Mutations in a minibinder directed at a YhbY family RNA-binding protein

The binder covers a largely helical surface, with adjoining strands and loops, on the YhbY family RNA-binding protein of Candidatus Stercoripulliclostridium. It is a 63-residue minibinder that meets this surface with an N-terminal loop and two helices.

Target sequence: MINSRQRSELRAMANGVEAIFQIGKAGVTEALAEELVGALKARELVKITVLRTAEGTMKELMDEVCTMTGADPVSVCGRKLVIYKAPEDRSKAKIKV

Starting binder sequence: GYYFEEHLSPEERRIAYRFRQGLFRAYQAALAELERRGGSPEERRAVFEAVREIWRAFHRLFQ

The predicted pose of the binder on its target:
């Protein structure tokens, strides 16, 4: 689990991350979760747009996303979720936090 | 914050974190086993849905 200092640093980095994933009315699907797992391996820090058609609160959706991807929650800002997952081999980390 | 666990005690947060990480590892192991057996997309979705329901049941304990 990332600590509060690490979370703060990741939030600052998230401003430069483009939100290329979306949660819509289907919610967090198996297909989306698998895409996010792959994206986290490649990028470590991922931003997701929650469309207004999605059901559930931003907190509930963040919790579900993190559960189904193994990621740590970084931030919720408006309708954007930011998640992070370090590689298992920390020496391969692209983001140093 | 913006995270459901933020209102939990430190002990409750540790329990929830351990459970969530264990559940995710079990999910990944089940997917790997299905891959070895040539499991169908429907079998993958069924595992996903089961994992999600287990988490939702656990989450309700802290509501």
């Amino acid at each position: 689990m990332i600590n509060s200092r690490q979370r703060s640093e990741l939030r600052a980095m998230a401003n430069g991350v483009e939100a290329i994933f979306q949660i819509g009315k289907a919610g967090v699907t198996e297909a989306l979760a698998e895409e996010l797992v792959g994206a986290l391996k490649a990028r470590e820090l991922v931003k997701i747009t929650v469309l207004r058609t999605a059901e559930g609160t931003m907190k509930e959706l963040m919790d579900e996303v993190c559960t189904m991807t193994g990621a740590d929650p970084v931030s919720v800002c408006g309708r954007k979720l930011v998640i992070y997952k370090a590689p298992e081999d920390r020496s391969k980390a692209k983001i140093k936090v | 914050g913006y995270y459901f666990e933020e209102h939990l005690s430190p002990e409750e947060r540790r329990i929830a974190y351990r459970f969530r990480q264990g559940l995710f590892r079990a999910y990944q192991a089940a997917l790997a086993e299905l891959e070895r057996r040539g499991g169908s997309p429907e079998e993958r979705r069924a595992v996903f849905e089961a994992v999600r329901e287990i988490w939702r049941a656990f989450h309700r304990l802290f509501q």

All structures, and all judgments of whether binding rises, falls or holds, are computed rather than measured. Each candidate is made from, and compared with, the baseline, meaning the best design so far.

The first candidate carries p.Gln28Arg in the first helix, where glutamine only grazes target Glu34. This mutation is expected to raise affinity for the target, and it enters the baseline. Arg28 forms a salt bridge with Glu34 and rests against target Val37. Its greater reach and positive charge probably suit the acidic partner.

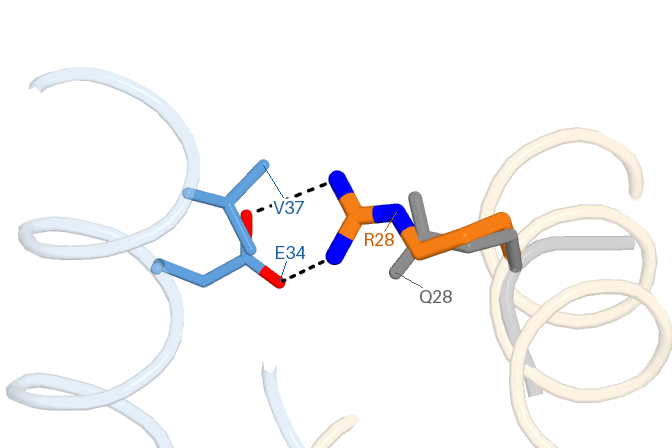
Binder mutation p.Gln28Arg, with the old side chain in gray, the new one in orange, and target Glu34 and Val37 in blue. Here and below, any dashes link polar atoms that lie close in one sampled model; the text counts only contacts that most of the models share.

In the N-terminal loop, p.Phe4Tyr adds a hydroxyl to a ring in marginal contact with target Asp63. Carrying it, the binder is predicted to be weaker than the baseline, so phenylalanine stays. Tyr4 hydrogen-bonds to Asp63 and lies against target Lys59, Met62 and Pro73, added contacts that do not explain the decline.

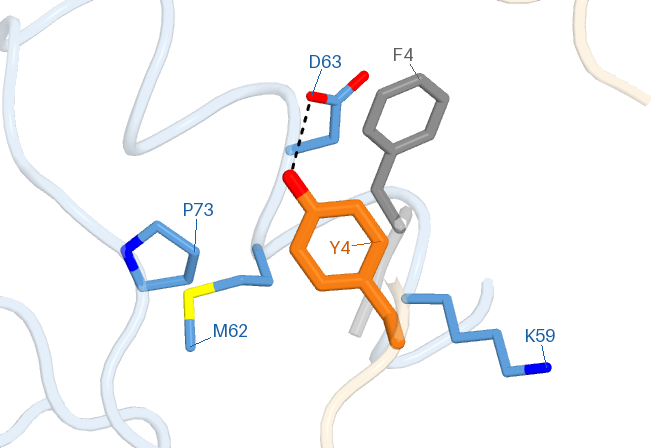
Binder p.Phe4Tyr near target Lys59, Met62, Asp63 and Pro73, with the old binder superposed on the new pose.

Mutation p.Gly1Ser alters the binder's first residue, which has no stable partner. Its predicted effect on binding is neutral, and it is not retained. Ser1 only brushes target Arg11, probably too lightly to matter.

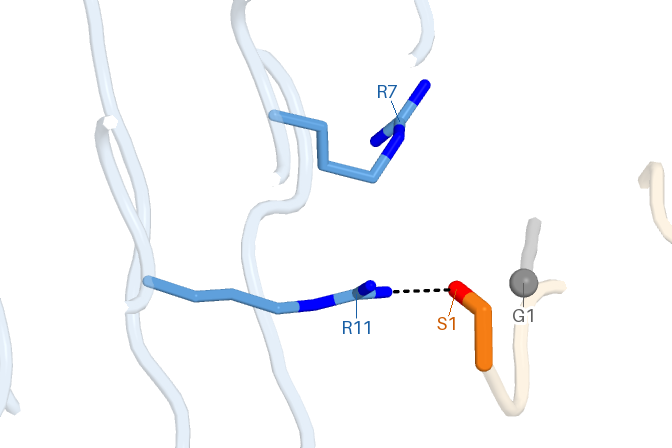
Binder p.Gly1Ser beside target Arg7 and Arg11.

In the second helix, p.Trp55Met replaces a residue that contacts and hydrogen-bonds to target Thr67, while p.His59Phe replaces one that grazes target Asp63. The pair is expected to leave affinity about the same, and the baseline stands. Met55 lies against target Glu64 and Thr67, and Phe59 against Asp63. The added packing may offset the lost hydrogen bond.

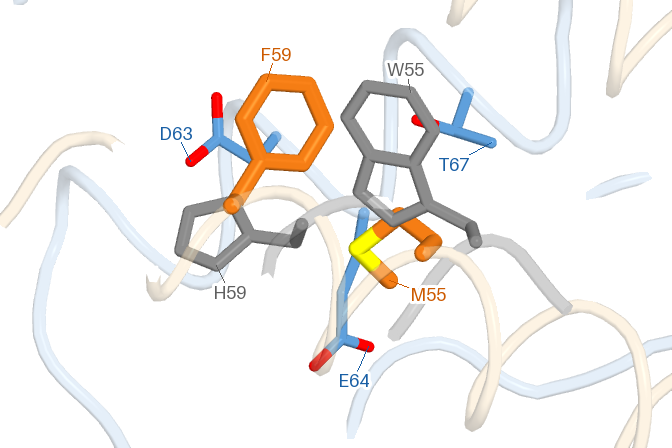
Binder p.Trp55Met and p.His59Phe with target Asp63, Glu64 and Thr67.

The next candidate combines p.Arg13Gln, at a position without lasting contact, and p.Trp55Asn, again removing the tryptophan on target Thr67. It is predicted to be a stronger binder than the baseline, and both mutations are kept. Asn55 hydrogen-bonds to target Asp63 and Thr67, while Gln13 only brushes target Met1. Elsewhere, binder Tyr2 gains a backbone hydrogen bond with target Val76, and binder Gln21 bonds to the backbone of target Gly70. A compact amide bridging two polar residues is a plausible cause, although neither mutation is tested alone.

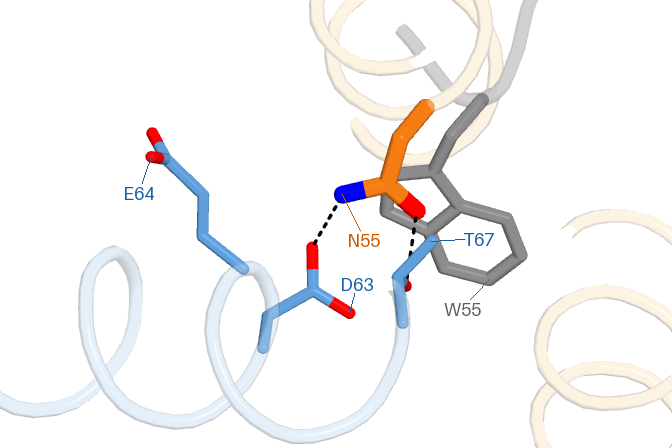
Binder p.Trp55Asn with target Asp63, Glu64 and Thr67.

Mutations p.Asn55Met and p.His59Phe replace two residues that now hydrogen-bond to target Asp63, the asparagine also bonding to target Thr67. Their computed effect is a reduction in binding, and they are discarded. Both new side chains touch Asp63, but the hydrogen bonds disappear. The same residues were neutral against the Trp55 baseline, which suggests that Asn55 supplies something packing cannot replace.

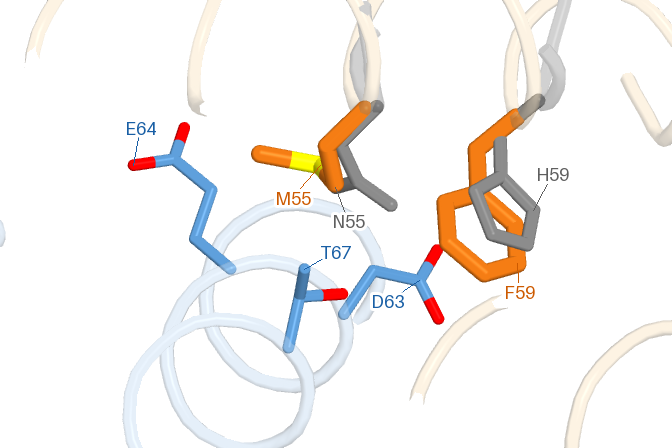
Binder p.Asn55Met and p.His59Phe with target Asp63, Glu64 and Thr67.

Another candidate pairs p.Phe4Arg with p.Asn55His. In the current baseline, Phe4 rests on target Lys59, Met62, Asp63 and Pro73, and Asn55 bridges target Asp63 and Thr67. These mutations are expected to lower affinity and are not kept. Arg4 finds no stable partner, while His55 hydrogen-bonds to Thr67 but not Asp63. Either loss could contribute.

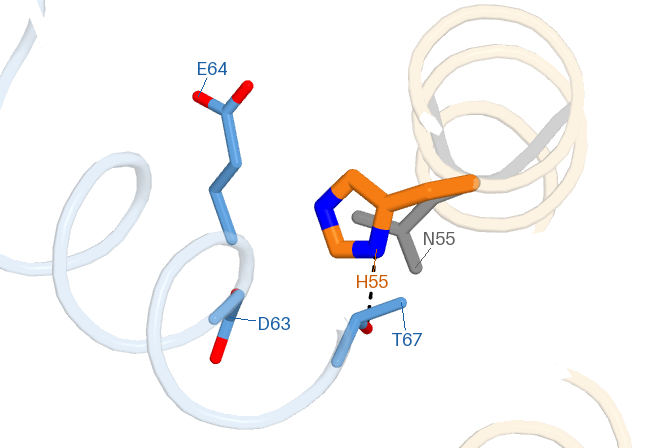
Binder p.Asn55His with target Asp63, Glu64 and Thr67.

Mutation p.Tyr2Lys, at the residue paired with target Val76, accompanies p.Phe48Met, at a second-helix ring covering target Val28, Thr29, Glu30 and Met68. Carrying both, the binder is predicted to be far weaker than the baseline, which is retained. Lys2 merely grazes target Arg11 and Val76, without the backbone hydrogen bond, and Met48 keeps only Glu30 and Met68. Loosening two separate anchors may account for the size of the drop.

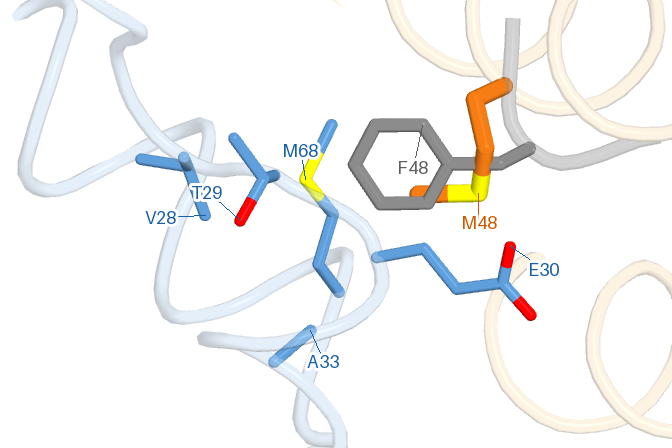
Binder p.Phe48Met with target Val28, Thr29, Glu30, Ala33 and Met68.

Next, p.Tyr3His changes a loop residue lying on target Arg7 and Pro73, and p.Asn55Leu removes the amide bonded to target Asp63 and Thr67. The predicted effect is a large reduction in binding, so neither is adopted. His3 has no persistent contact, and Leu55 meets the target helix without hydrogen bonds. The backbone bond from binder Tyr2 to target Val76 also goes, as does the packing of binder Arg20 on target Cys66 and Thr67, suggesting a wider disturbance.

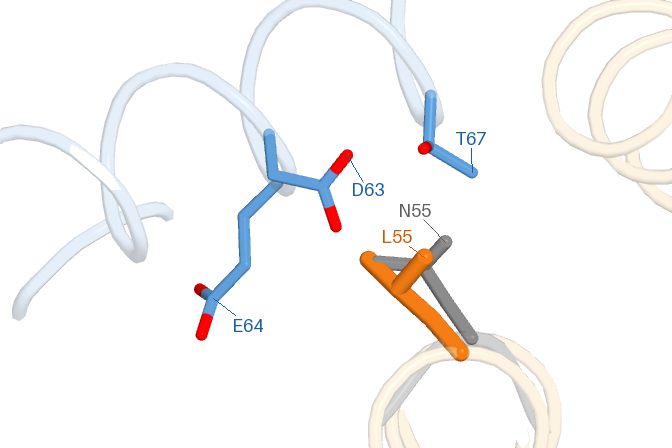
Binder p.Asn55Leu with target Asp63, Glu64 and Thr67.

On its own, p.Phe4Arg removes the ring that sits on target Lys59, Met62, Asp63 and Pro73. It is expected to lower affinity and is set aside. Arg4 retains only Lys59, probably because a positive side chain suits neither that lysine nor the nonpolar methionine and proline. This mutation could therefore explain the earlier decline seen with p.Asn55His, whose own effect remains uncertain.

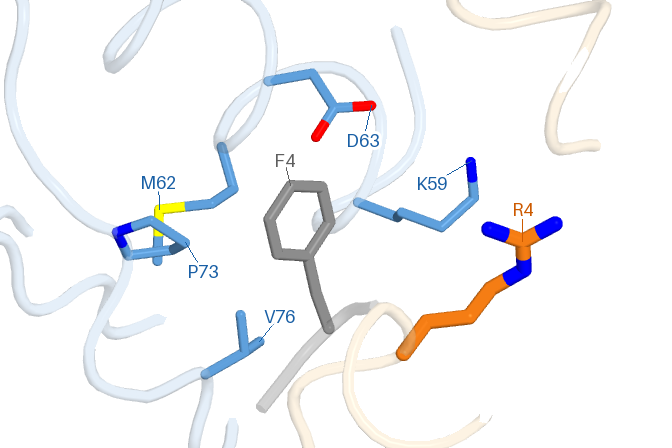
Binder p.Phe4Arg with target Lys59, Met62, Asp63, Pro73 and Val76.

Mutation p.Tyr3Ile replaces the ring on target Arg7 and Pro73, while p.Arg52Trp replaces a second-helix residue that bonds to the backbone of target Val28 and touches target Glu64 and Met68. This candidate is modelled as a much weaker binder than the baseline and is dropped. Ile3 only skims target Val76, Trp52 keeps just Glu64, and binder Arg56 loses its salt bridge to Glu64. Hydrophobic bulk seems a poor substitute for the original contacts, though the two effects cannot be separated.

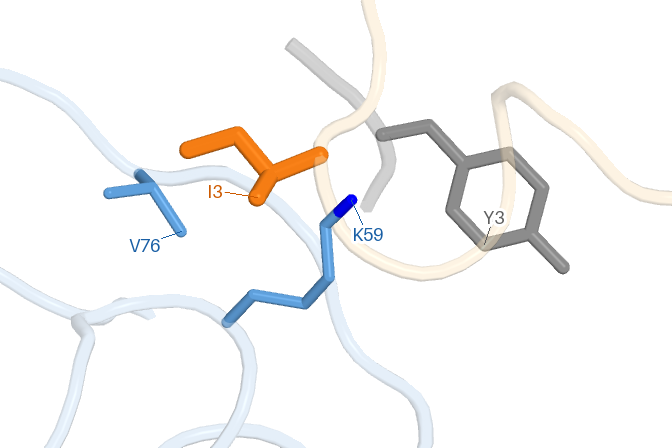
Binder p.Tyr3Ile near target Lys59 and Val76, with the old binder superposed on the new pose.

In the second helix, p.Arg44Lys alters a salt-bridge partner of target Glu30, and p.Phe48Leu alters the ring over target Val28, Thr29, Glu30 and Met68. Judged against the baseline, the computed effect is a reduction in binding, and neither is kept. Lys44 loses the salt bridge despite its charge, Leu48 reaches only Glu30, and binder Val51 leaves target Met68. Both replacements may be too short for this site.

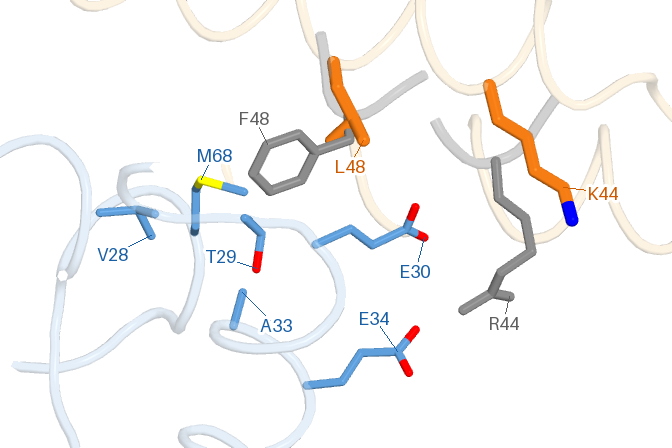
Binder p.Arg44Lys and p.Phe48Leu with target Val28, Thr29, Glu30, Ala33, Glu34 and Met68.

Mutation p.Phe4Glu, at the ring on the target patch around Met62 and Pro73, comes with p.Tyr17Val, at a first-helix residue that touches target Met1 and bonds to its backbone. Together they are expected to lower affinity, leaving the baseline unchanged. Glu4 scarcely reaches target Lys59, and Val17 touches Met1 without the hydrogen bond. A carboxylate probably fits poorly on a partly nonpolar patch beside target Asp63, but the loss of Tyr17 may also count.

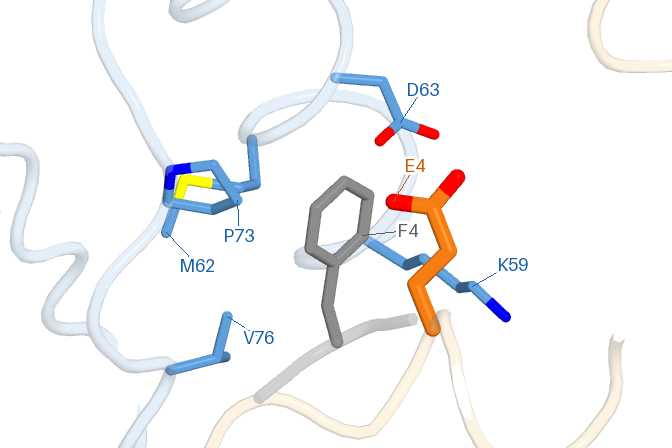
Binder p.Phe4Glu with target Lys59, Met62, Asp63, Pro73 and Val76.

With p.Phe4Trp and p.Phe48Gln, the rings on the target's Met62 and Met68 patches, respectively, change together. The binder is predicted to be far weaker than the baseline, and both phenylalanines stay. Trp4 hydrogen-bonds to target Asp63 but leaves target Met62 and Pro73. Gln48 bonds to the backbone of target Val28 and still touches target Thr29 and Met68, while binder Val51, Asn55 and Arg56 each lose an interaction. The new hydrogen bonds apparently do not repay the disturbed fit.

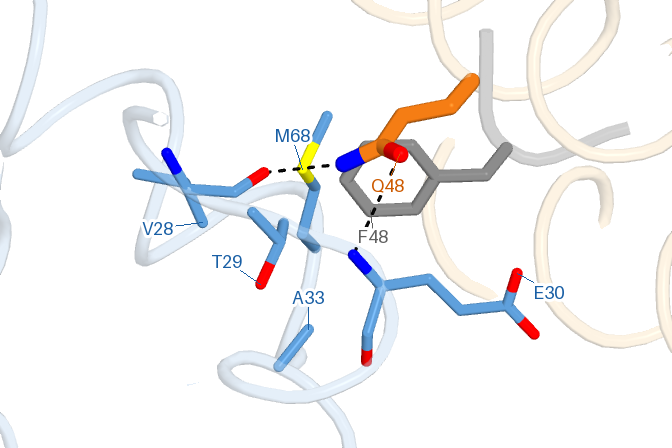
Binder p.Phe48Gln with target Val28, Thr29, Glu30, Ala33 and Met68.

Mutation p.Ala16Arg lengthens a first-helix residue with no stable contact, and p.His59Phe replaces the histidine that touches and hydrogen-bonds to target Asp63. Their predicted effect on binding is an improvement, and both join the baseline. Arg16 forms a salt bridge with Asp63, Phe59 spreads across target Lys59, Glu60 and Asp63, and binder Tyr17 gains a hydrogen bond to target Asp72. Arginine may take over the polar role while the ring adds packing. The earlier candidates containing Phe59 show no predicted gain, but they also alter position 55, so the credit cannot be assigned.

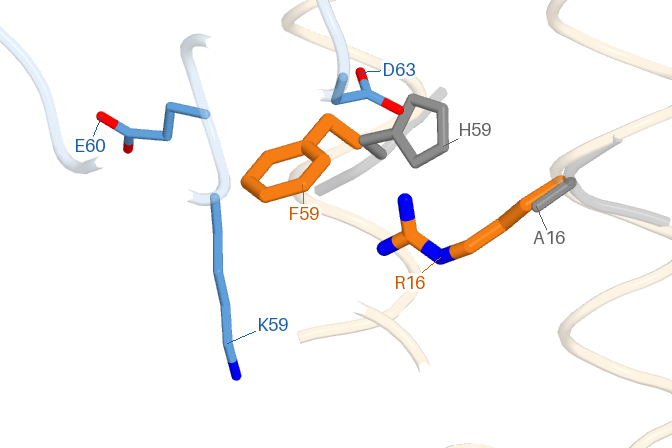
Binder p.Ala16Arg and p.His59Phe with target Lys59, Glu60 and Asp63.

Mutation p.Phe4Leu replaces the ring on target Lys59, Met62, Asp63 and Pro73, while p.Arg20Gln replaces a first-helix residue that now forms a salt bridge with Asp63 and lies along target Cys66 and Thr67. The pair is expected to lower affinity and is not retained. Leu4 contacts target Met62, Pro73 and Val76, and Gln20 hydrogen-bonds to Asp63 and Thr67. The lost charge pairing, the shifted loop packing or both may be responsible.

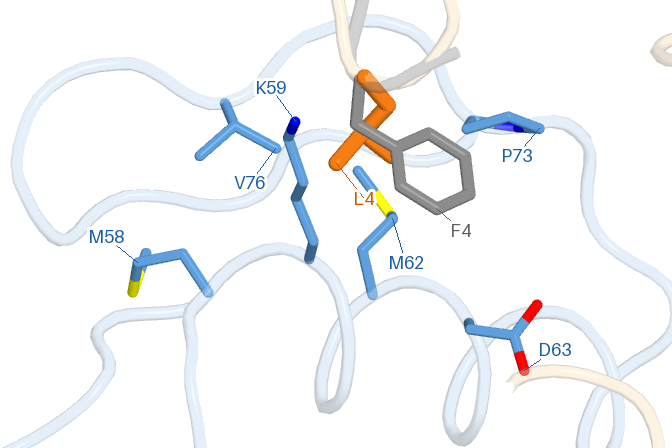
Binder p.Phe4Leu with target Met58, Lys59, Met62, Asp63, Pro73 and Val76.

In the second helix, p.Arg45Gln removes a charge in glancing contact with target Glu30. Carrying it, the binder is predicted to be about as strong as the baseline, which stands. Gln45 touches Glu30 just as lightly, consistent with a peripheral position.

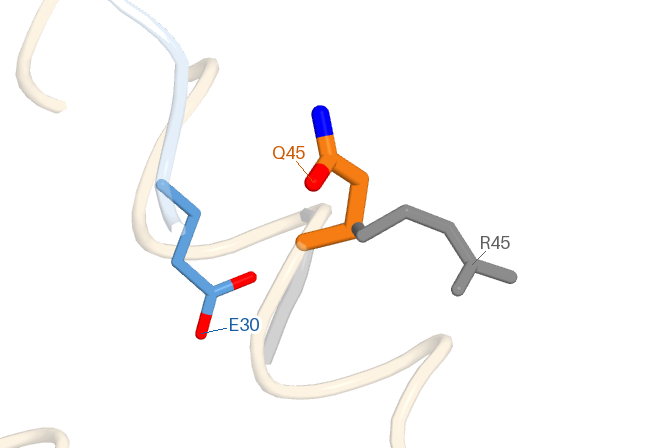
Binder p.Arg45Gln beside target Glu30.

In the first helix, p.Arg14Val changes a residue that grazes target Met1, and p.Leu23Thr changes one resting on target Thr67. Their computed effect on binding is neutral, and they are not adopted. Both contacts persist, which may explain the tolerance. Elsewhere, binder Phe24 gains contact with target Val37 as binder Tyr17 leaves target Asp72.

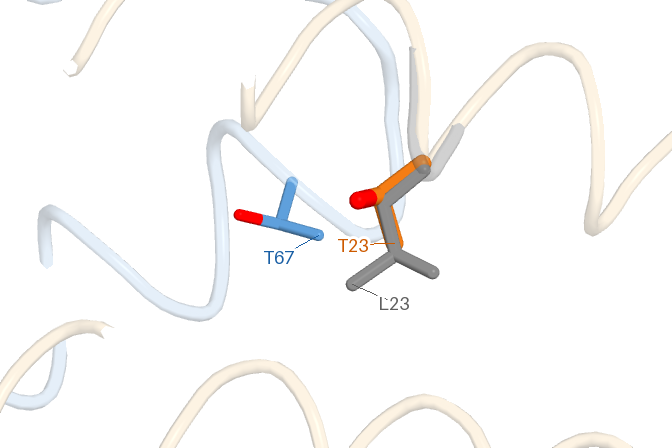
Binder p.Leu23Thr beside target Thr67.

The best design overall carries p.Arg13Gln, p.Ala16Arg, p.Gln28Arg, p.Trp55Asn and p.His59Phe. It is predicted to bind far better than the starting design, and its interface is modelled with confidence.

Final binder sequence: GYYFEEHLSPEEQRIRYRFRQGLFRAYRAALAELERRGGSPEERRAVFEAVREINRAFFRLFQ

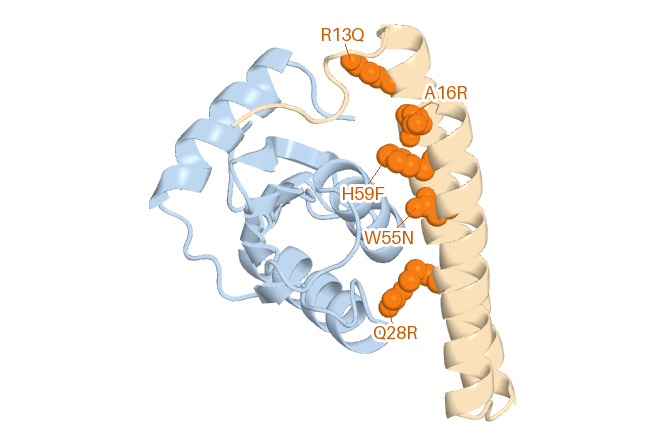
The whole final complex, with the target in pale blue, the binder in pale orange, and side chains that differ from the start as orange spheres.

Against this target, the predictions favor arginines that reach its acidic helical residues: binder Arg16 and Arg20 at target Asp63, Arg28 at target Glu34, Arg44 at target Glu30, and Arg56 at target Glu64. Of these, only Arg28 has its benefit isolated by a single mutation. Around target Asp63 and Thr67, they favor a small hydrogen-bonding amide at binder position 55, with phenylalanine at 59 when Arg16 is also present.

They also favor keeping the aromatic anchors. Binder Phe48, alongside Phe24 and Val51, covers the region of target Met68. In the binder loop, Tyr2 pairs with target Val76, Tyr3 lies on target Arg7 and Pro73, and Phe4 covers the patch around target Met62. Every candidate altering binder position 2, 3, 4 or 48 is predicted to bind more weakly, although only position 4 is mutated alone. Binder positions 1, 14, 23 and 45 tolerate the substitutions tried.

The predictions argue against placing a charge or even a hydroxyl at binder position 4, against combinations that put a nonpolar residue in place of Asn55 or replace Arg20, Arg44 or Arg52, and against giving up a well-seated ring for an extra hydrogen bond.